The starting design is an antibody Fv set against a RING-type E3 ubiquitin transferase from Emiliania huxleyi, which it meets mostly through its heavy-chain loops.

Target, possibly one domain of the full protein: PELLEQLQCPLSLDFMKDPVMAASGQTYERAAIEKWLAMGKRTDPMSGQQLEHTDLVPNVLVRSL

Starting design: VH: QVQLVQSGAEVKKPGSSVKVSCKASGGEVILLQISWVRQAPGQGLEWMGWINQFMDKTNYAQKFQGRVIITADESSNTAYMELNSLKSEDTAVYYCAKGGVQLGSSGFSYAPIPMDIWGQGTMVTVSS VL: DIVLTQTPLSLPVSLGDQASISCRSSQSLLHSNGYNYLHWYLQKPGQSPKLLIYKASNRLSGVPDRFSGSGSGTDFTLKISRVEAEDLGVYFCSQQPVLGPGTFGAGTKLELK

Predicted structure:
């Protein structure tokens, strides 16, 4: 098998299939960060930074890897 | 930086239960994979199980299945390990530890890190 | 169940020696993603274990570069290029996939001659 770097989500601990960027600039698996936000959280789960908004933007660079 | 602080030493009788706490600071316990490892006096390390509350998953070593319960409480930011039906061979130091991630050199990837921060340990003595 | 066999169980050294510790697994630890989920810990007397090397060869930040890990599949080695007094203690190899059960080897005690 190839030893390609596969990007893991820090929340799901699994490889990301739909990487999205939060307002903090951090990238997560969409389902994982959506779960965090659905719990009413408005901070970046890794840094604790307050999120300016809850929009999630596809991270096409990470997806192409 | 995450720190893990465990509850104090306990002396228990055979047949009873113990519940050891592991309070996190510098991070949210529900986002951590918290593992429990024990060490009998003069012996090696023995993995007991882990919890990942955010993932709604637990994993227990077969030896402890049915006797160990690992939980996490968001409001107190504390994980717990409860071991039931204690026997003298359960005398050990019990550690909690967290797994983590490290941002890769690309700036977009994370590398999972196993048990990188450990609590100070809790001595549990089971004596008749 | 995966069994990890460490050799030697006791390794007497003089300060400044090179030390080498072996960990052999009963099953391949090479995951389909290309990583070996084999890790090394040091436990100094009276202290909690500390992670040194994860995924066979990656040093945790803050671990001196005199520690190196190598190996793949079933055979793994931890080397210390110049043993210092602070390196004495018991070394454990461990296998633990990210979302699976873990195990530990029996330990190797690094001690002064």

Binder residues carry H: or L: for heavy or light chain, target residues have no prefix, and numbering is sequential along each chain. All structures and outcomes here are computed, not measured.

In CDR-H2, H:F54 sits among L11, A32, K35, W36 and M39, with H:L31 of CDR-H1 against W36 and P45. H:E28 and framework H:E74 form salt bridges with K41, as H:D56 does with K35. CDR-H3 lies across Q8, P10 and M46, while CDR-L3 meets L13.

Design 1 makes the substitution L:L99F, and the modelled interface is essentially unchanged. This CDR-L3 leucine touches L13, and phenylalanine also reaches S12. The extra reach brings no evident benefit, so the start remains the best design so far.

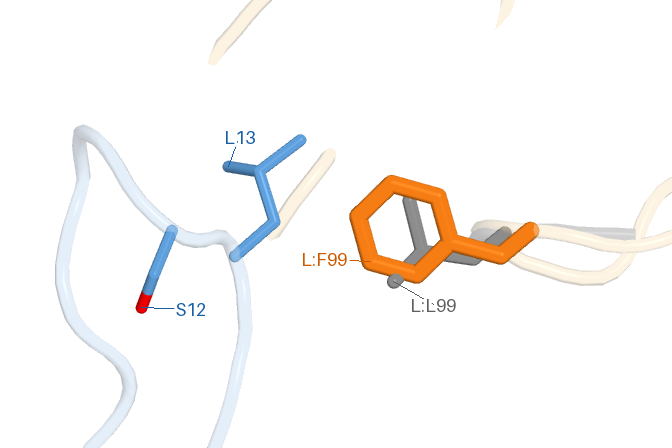
L:L99F beside S12 and L13, with the old side chain gray, the new one orange and target residues blue. Throughout, dashed lines are the polar contacts of just the one model drawn; only those that persist from model to model count as bonds in the text.

Design 2 combines H:F54L + L:V98P, and the modelled interface improves. Leucine keeps the contacts with L11, A32, K35 and W36 and the backbone hydrogen bond to K35, giving up M39. H:I30 now touches M39, H:M55 reaches A32, and H:N52 hydrogen-bonds to the L11 backbone. In CDR-L3, proline only grazes Q8 and L13, where valine rested against L13. The smaller leucine may let CDR-H2 settle in, but neither substitution can be credited alone. Both are carried forward.

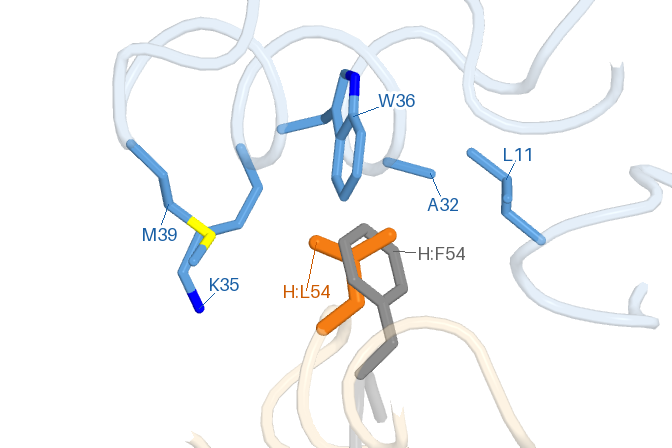
H:F54L among L11, A32, K35, W36 and M39.

With H:P112I, design 3 leaves the modelled interface about level. This CDR-H3 proline contacts Q8 and L13, and isoleucine holds only L13. A salt bridge appears between L:K55 and E5 while CDR-H3 loses contacts with E2 and E5, perhaps an even trade. Proline stays.

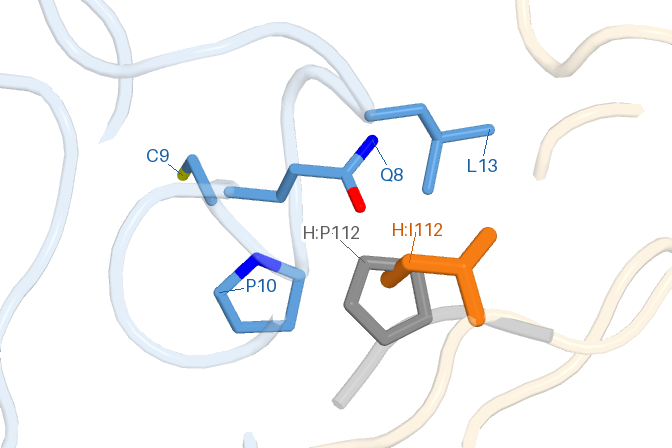
H:P112I near Q8, C9, P10 and L13.

Design 4 tries H:Y110V, with no real change in the modelled interface. The CDR-H3 tyrosine spans P10, Q26 and M46, whereas valine reaches only P10. H:S105 and H:S106 also lose their hydrogen bonds to E2. These contacts seem dispensable, but with nothing gained, design 2 is still the best design so far.

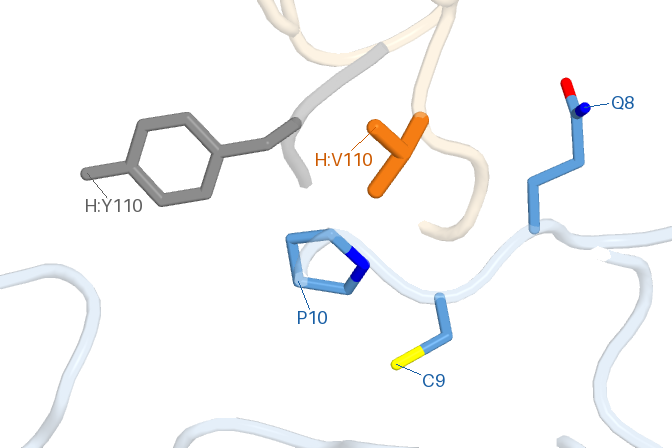
H:Y110V near Q8, C9 and P10, with the old binder laid onto the new pose.

Design 5 pairs H:S106Y + L:P98L, and the modelled interface holds steady. Serine's hydrogen bonds to E2 give way to a tyrosine that merely brushes L4, while the CDR-L3 leucine gains Q8 and F15. The effects could cancel or both be small. Neither substitution is kept.

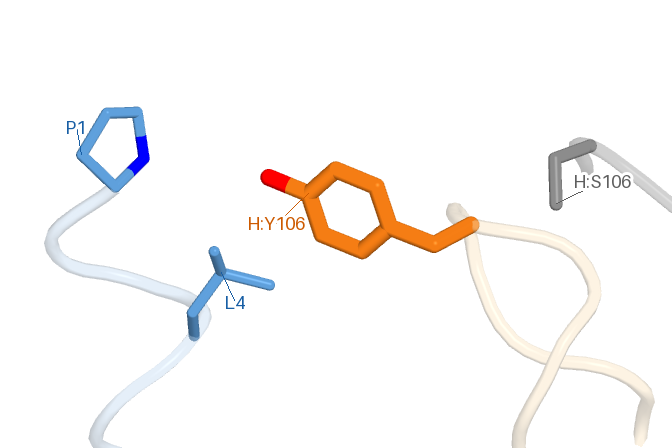
H:S106Y near P1 and L4, with the old binder laid onto the new pose.

In design 6, H:Y110H makes little difference to the modelled interface. Histidine, a smaller and more polar ring, skims P10 and Q26 and misses M46, and the serine bonds to E2 go again. Tyrosine is retained, though it looks replaceable.

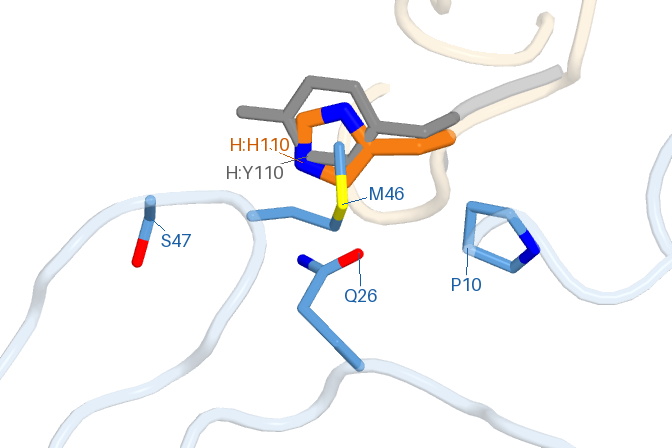
H:Y110H near P10, Q26, M46 and S47.

Design 7 introduces H:V101L, and the modelled interface neither improves nor deteriorates. This CDR-H3 valine touches M46; the longer leucine adds P10, while H:S106 loosens from E2. The nonpolar patch appears to accept either side chain, and valine stays.

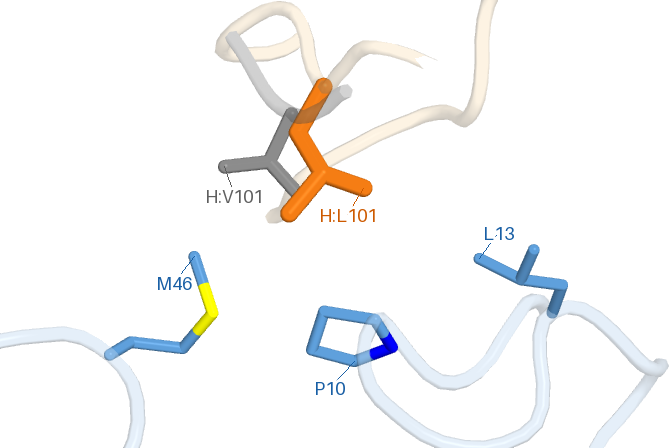
H:V101L beside P10, L13 and M46.

Design 8 carries H:L54E, and the modelled interface deteriorates sharply. Leucine was nestled among L11, A32, K35 and W36, but with glutamate the complex cannot be placed reliably, so its contacts are unknown. The likely problem is the cost of stripping water from a carboxylate in a mostly nonpolar pocket, even with K35 nearby. It is discarded.

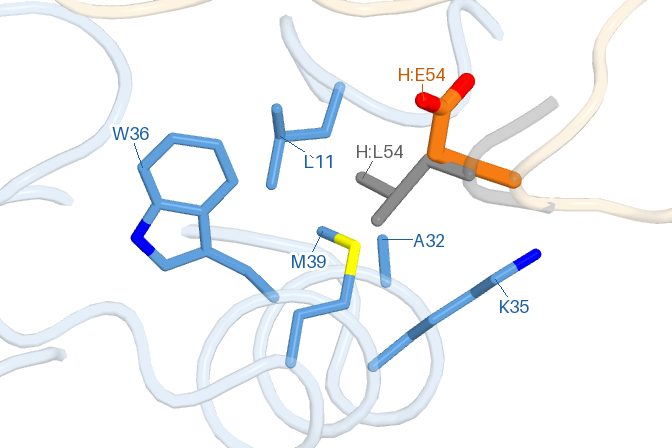
H:L54E with L11, A32, K35, W36 and M39.

For design 9, L:P98I gives much the same modelled interface. Isoleucine makes firmer contact with L13 than proline does, but H:S106 and H:S109 lose contacts with E2 and Q6. Proline is kept.

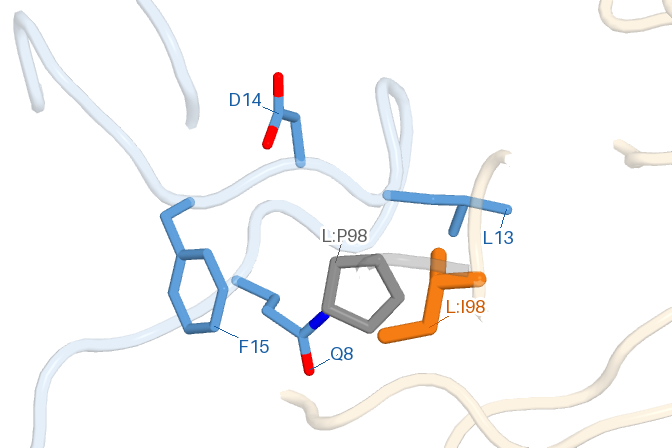
L:P98I near Q8, L13, D14 and F15.

Design 10 makes H:F108L, to no appreciable effect on the modelled interface. This CDR-H3 phenylalanine lay against L61 and V62 at the start, but in the best design so far it only grazes Q26, as does leucine. So loose a contact probably offers little to gain, and phenylalanine remains.

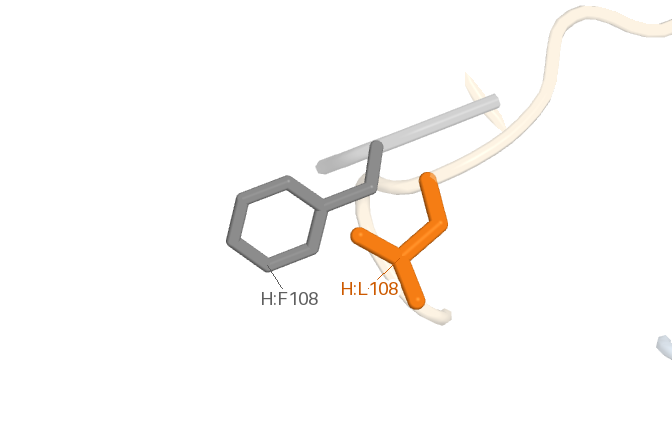
H:F108L, with no target residue close enough to be drawn.

Design 11 joins H:L54G + L:K55L, and the modelled interface deteriorates badly. Glycine only brushes A31, A32 and K35, losing leucine's hold on L11 and W36. In CDR-L2, a lysine that skimmed Q8 becomes a leucine against L4. New contacts from H:L31, H:N52 and H:M55 do not compensate. The emptied pocket is the likelier cause, in keeping with design 8, though the light-chain substitution may contribute. Both are dropped.

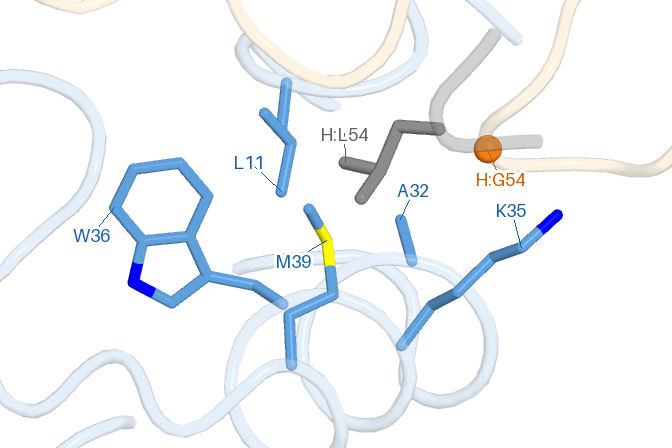
H:L54G with L11, A32, K35, W36 and M39.

Design 12 brings in L:L99G, and the modelled interface improves. In design 2 this leucine has no consistent target contact, whereas glycine forms a backbone-to-backbone hydrogen bond with L13. Losing the side chain plausibly gives CDR-L3 the room and flexibility to approach. H:I30 also gains W36, H:M55 gains E29, and H:N52 bonds to the S12 backbone, although H:L54 loses its backbone bond to K35. This becomes the best design so far.

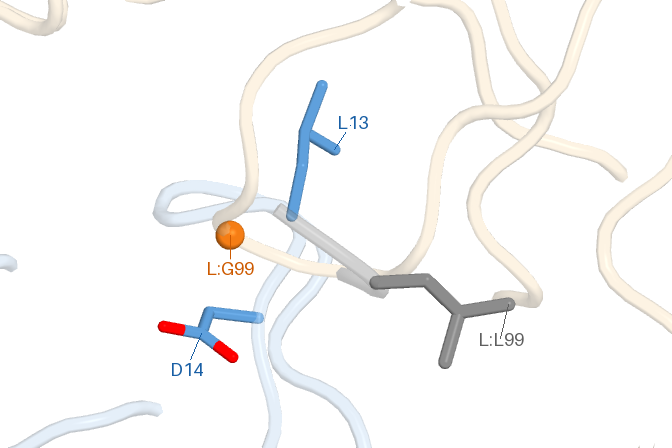
L:L99G beside L13 and D14, with the old binder laid onto the new pose.

Design 13 adds H:F108G, and the modelled interface is about the same. Phenylalanine's backbone now hydrogen-bonds to Q26, while glycine makes no lasting contact. Neither the ring nor that bond seems important, and the substitution is not adopted.

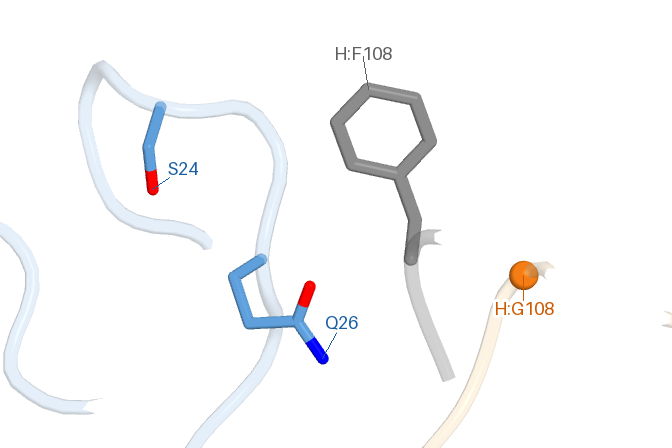
H:F108G near S24 and Q26.

With H:P112E in design 14, the modelled interface deteriorates. Glutamate keeps L13 but loses Q8. The hydrogen bonds from L:Y37 to Q8 and H:F108 to Q26 also go, and H:D56 loosens against K35. Isoleucine lost Q8 without penalty in design 3, so the likelier trouble is negative charge beside L13 and near the acidic E5. Proline stays.

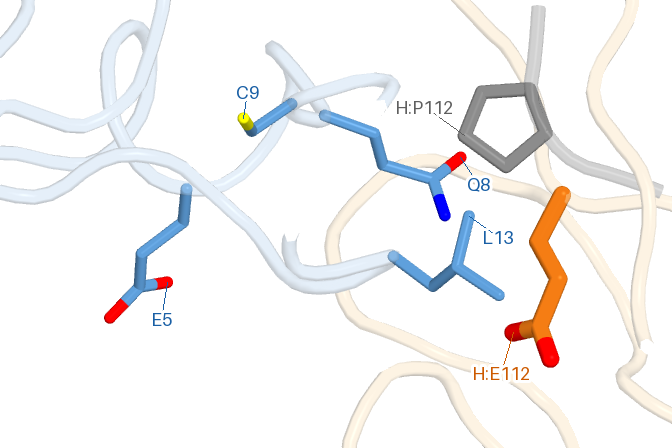
H:P112E near E5, Q8, C9 and L13.

Design 15 combines H:V101I + H:F108L, leaving the modelled interface where it was. Isoleucine covers P10 and M46, as valine does in design 12. H:L108 loses the backbone bond to Q26 and just brushes E2. Both positions again look tolerant, and neither substitution is carried forward.

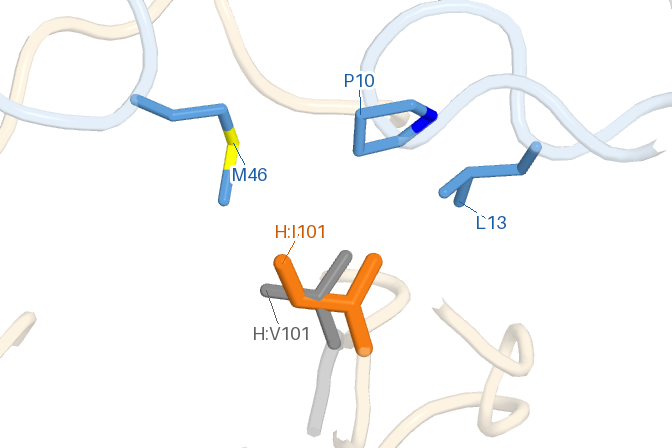
H:V101I beside P10, L13 and M46.

Design 16 tries L:P98F, and the modelled interface deteriorates. Proline now rests against D14 and F15, and phenylalanine keeps both while adding Q8. Across the interface, however, H:N52 loses its bond to S12 and H:M55 loses E29 and A31. The ring may shift the Fv enough to unseat CDR-H2, which the smaller leucine and isoleucine apparently did not do before L:L99G. It is rejected.

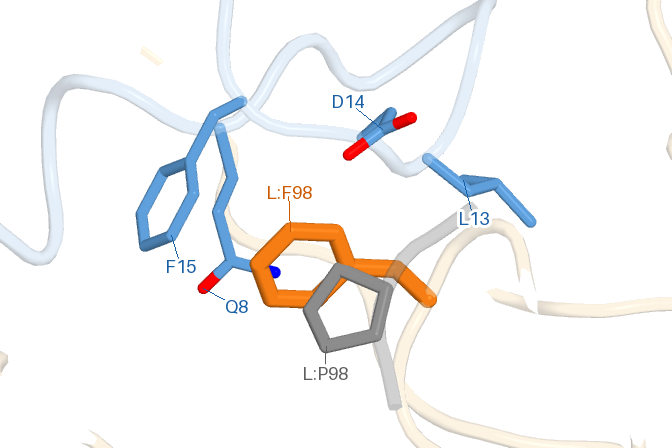
L:P98F near Q8, L13, D14 and F15.

In design 17, H:I30D + H:Y110V makes the modelled interface deteriorate. Aspartate exchanges isoleucine's contacts with W36 and M39 for a salt bridge to K41, and valine abandons P10, Q26 and M46, only grazing Q8. L:Y35 gains P1 and E5, while CDR-H2 loses several contacts. H:Y110V alone was neutral on an earlier background, so suspicion falls on the aspartate: K41 already has acidic partners, and another probably cannot repay the lost nonpolar cover. Neither is kept.

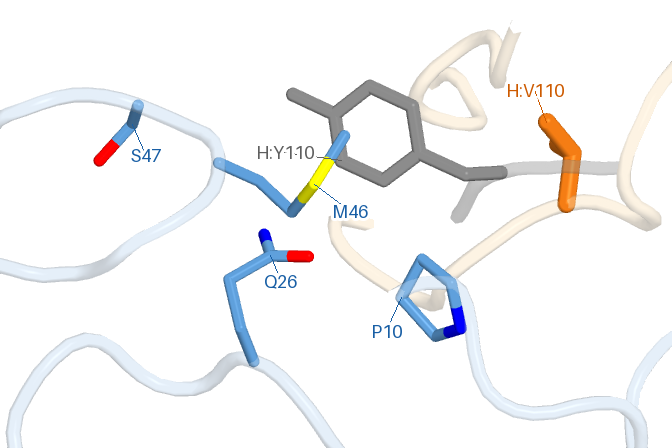
H:Y110V near P10, Q26, M46 and S47.

Design 18 makes H:V101L + H:Y110V, and the modelled interface shows no clear change. H:L101 maintains P10 and M46, while H:V110 has none of tyrosine's steady contacts. L:P98 picks up Q8, and H:F108 loses its bond to Q26. Tolerating H:Y110V here strengthens the case against H:I30D. Neither substitution is adopted.

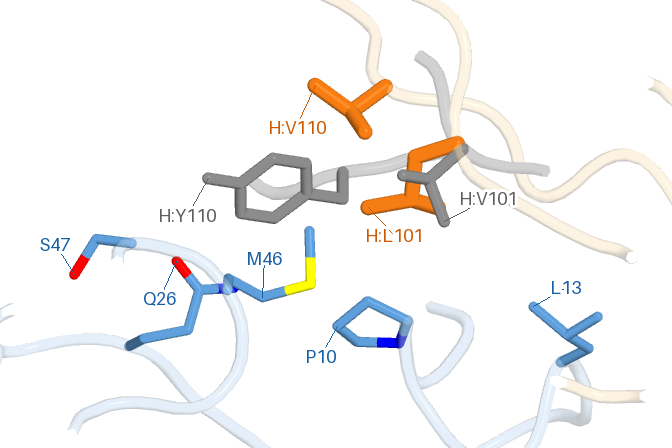
H:V101L + H:Y110V near P10, L13, Q26, M46 and S47.

The best overall is design 12, carrying H:F54L + L:V98P + L:L99G. Its modelled interface is greatly improved over the start, though the prediction is only moderately confident.

Final design: VH: QVQLVQSGAEVKKPGSSVKVSCKASGGEVILLQISWVRQAPGQGLEWMGWINQLMDKTNYAQKFQGRVIITADESSNTAYMELNSLKSEDTAVYYCAKGGVQLGSSGFSYAPIPMDIWGQGTMVTVSS VL: DIVLTQTPLSLPVSLGDQASISCRSSQSLLHSNGYNYLHWYLQKPGQSPKLLIYKASNRLSGVPDRFSGSGSGTDFTLKISRVEAEDLGVYFCSQQPPGGPGTFGAGTKLELK

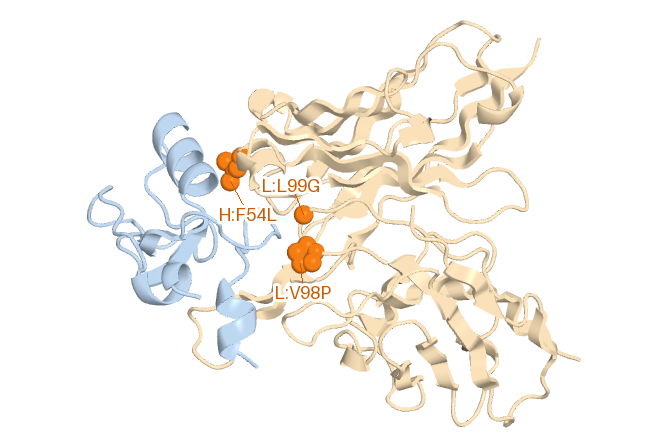
The whole final complex, with the target pale blue, the binder pale orange and side chains that differ from the start as orange spheres.

The predictions favor a binder anchored on the nonpolar surface around W36. H:54 needs a hydrophobic side chain, such as leucine, to fill the pocket between L11, A32, K35 and W36, and H:30 appears best left nonpolar against W36 and M39. At the rim, acidic residues pair with K35 and K41 in the best design, though their value is not tested separately.

Along L13 to F15, the predictions favor a compact CDR-L3, with glycine at L:99 for a backbone hydrogen bond and proline at L:98. H:101 accepts valine, leucine or isoleucine over P10 and M46, and H:112 accepts proline or isoleucine against L13. H:108, H:110 and the bonds to E2 seem to matter little. The things to avoid are negative charge at H:54, H:112 and probably H:30, an emptied H:54 pocket, and a bulky ring at L:98.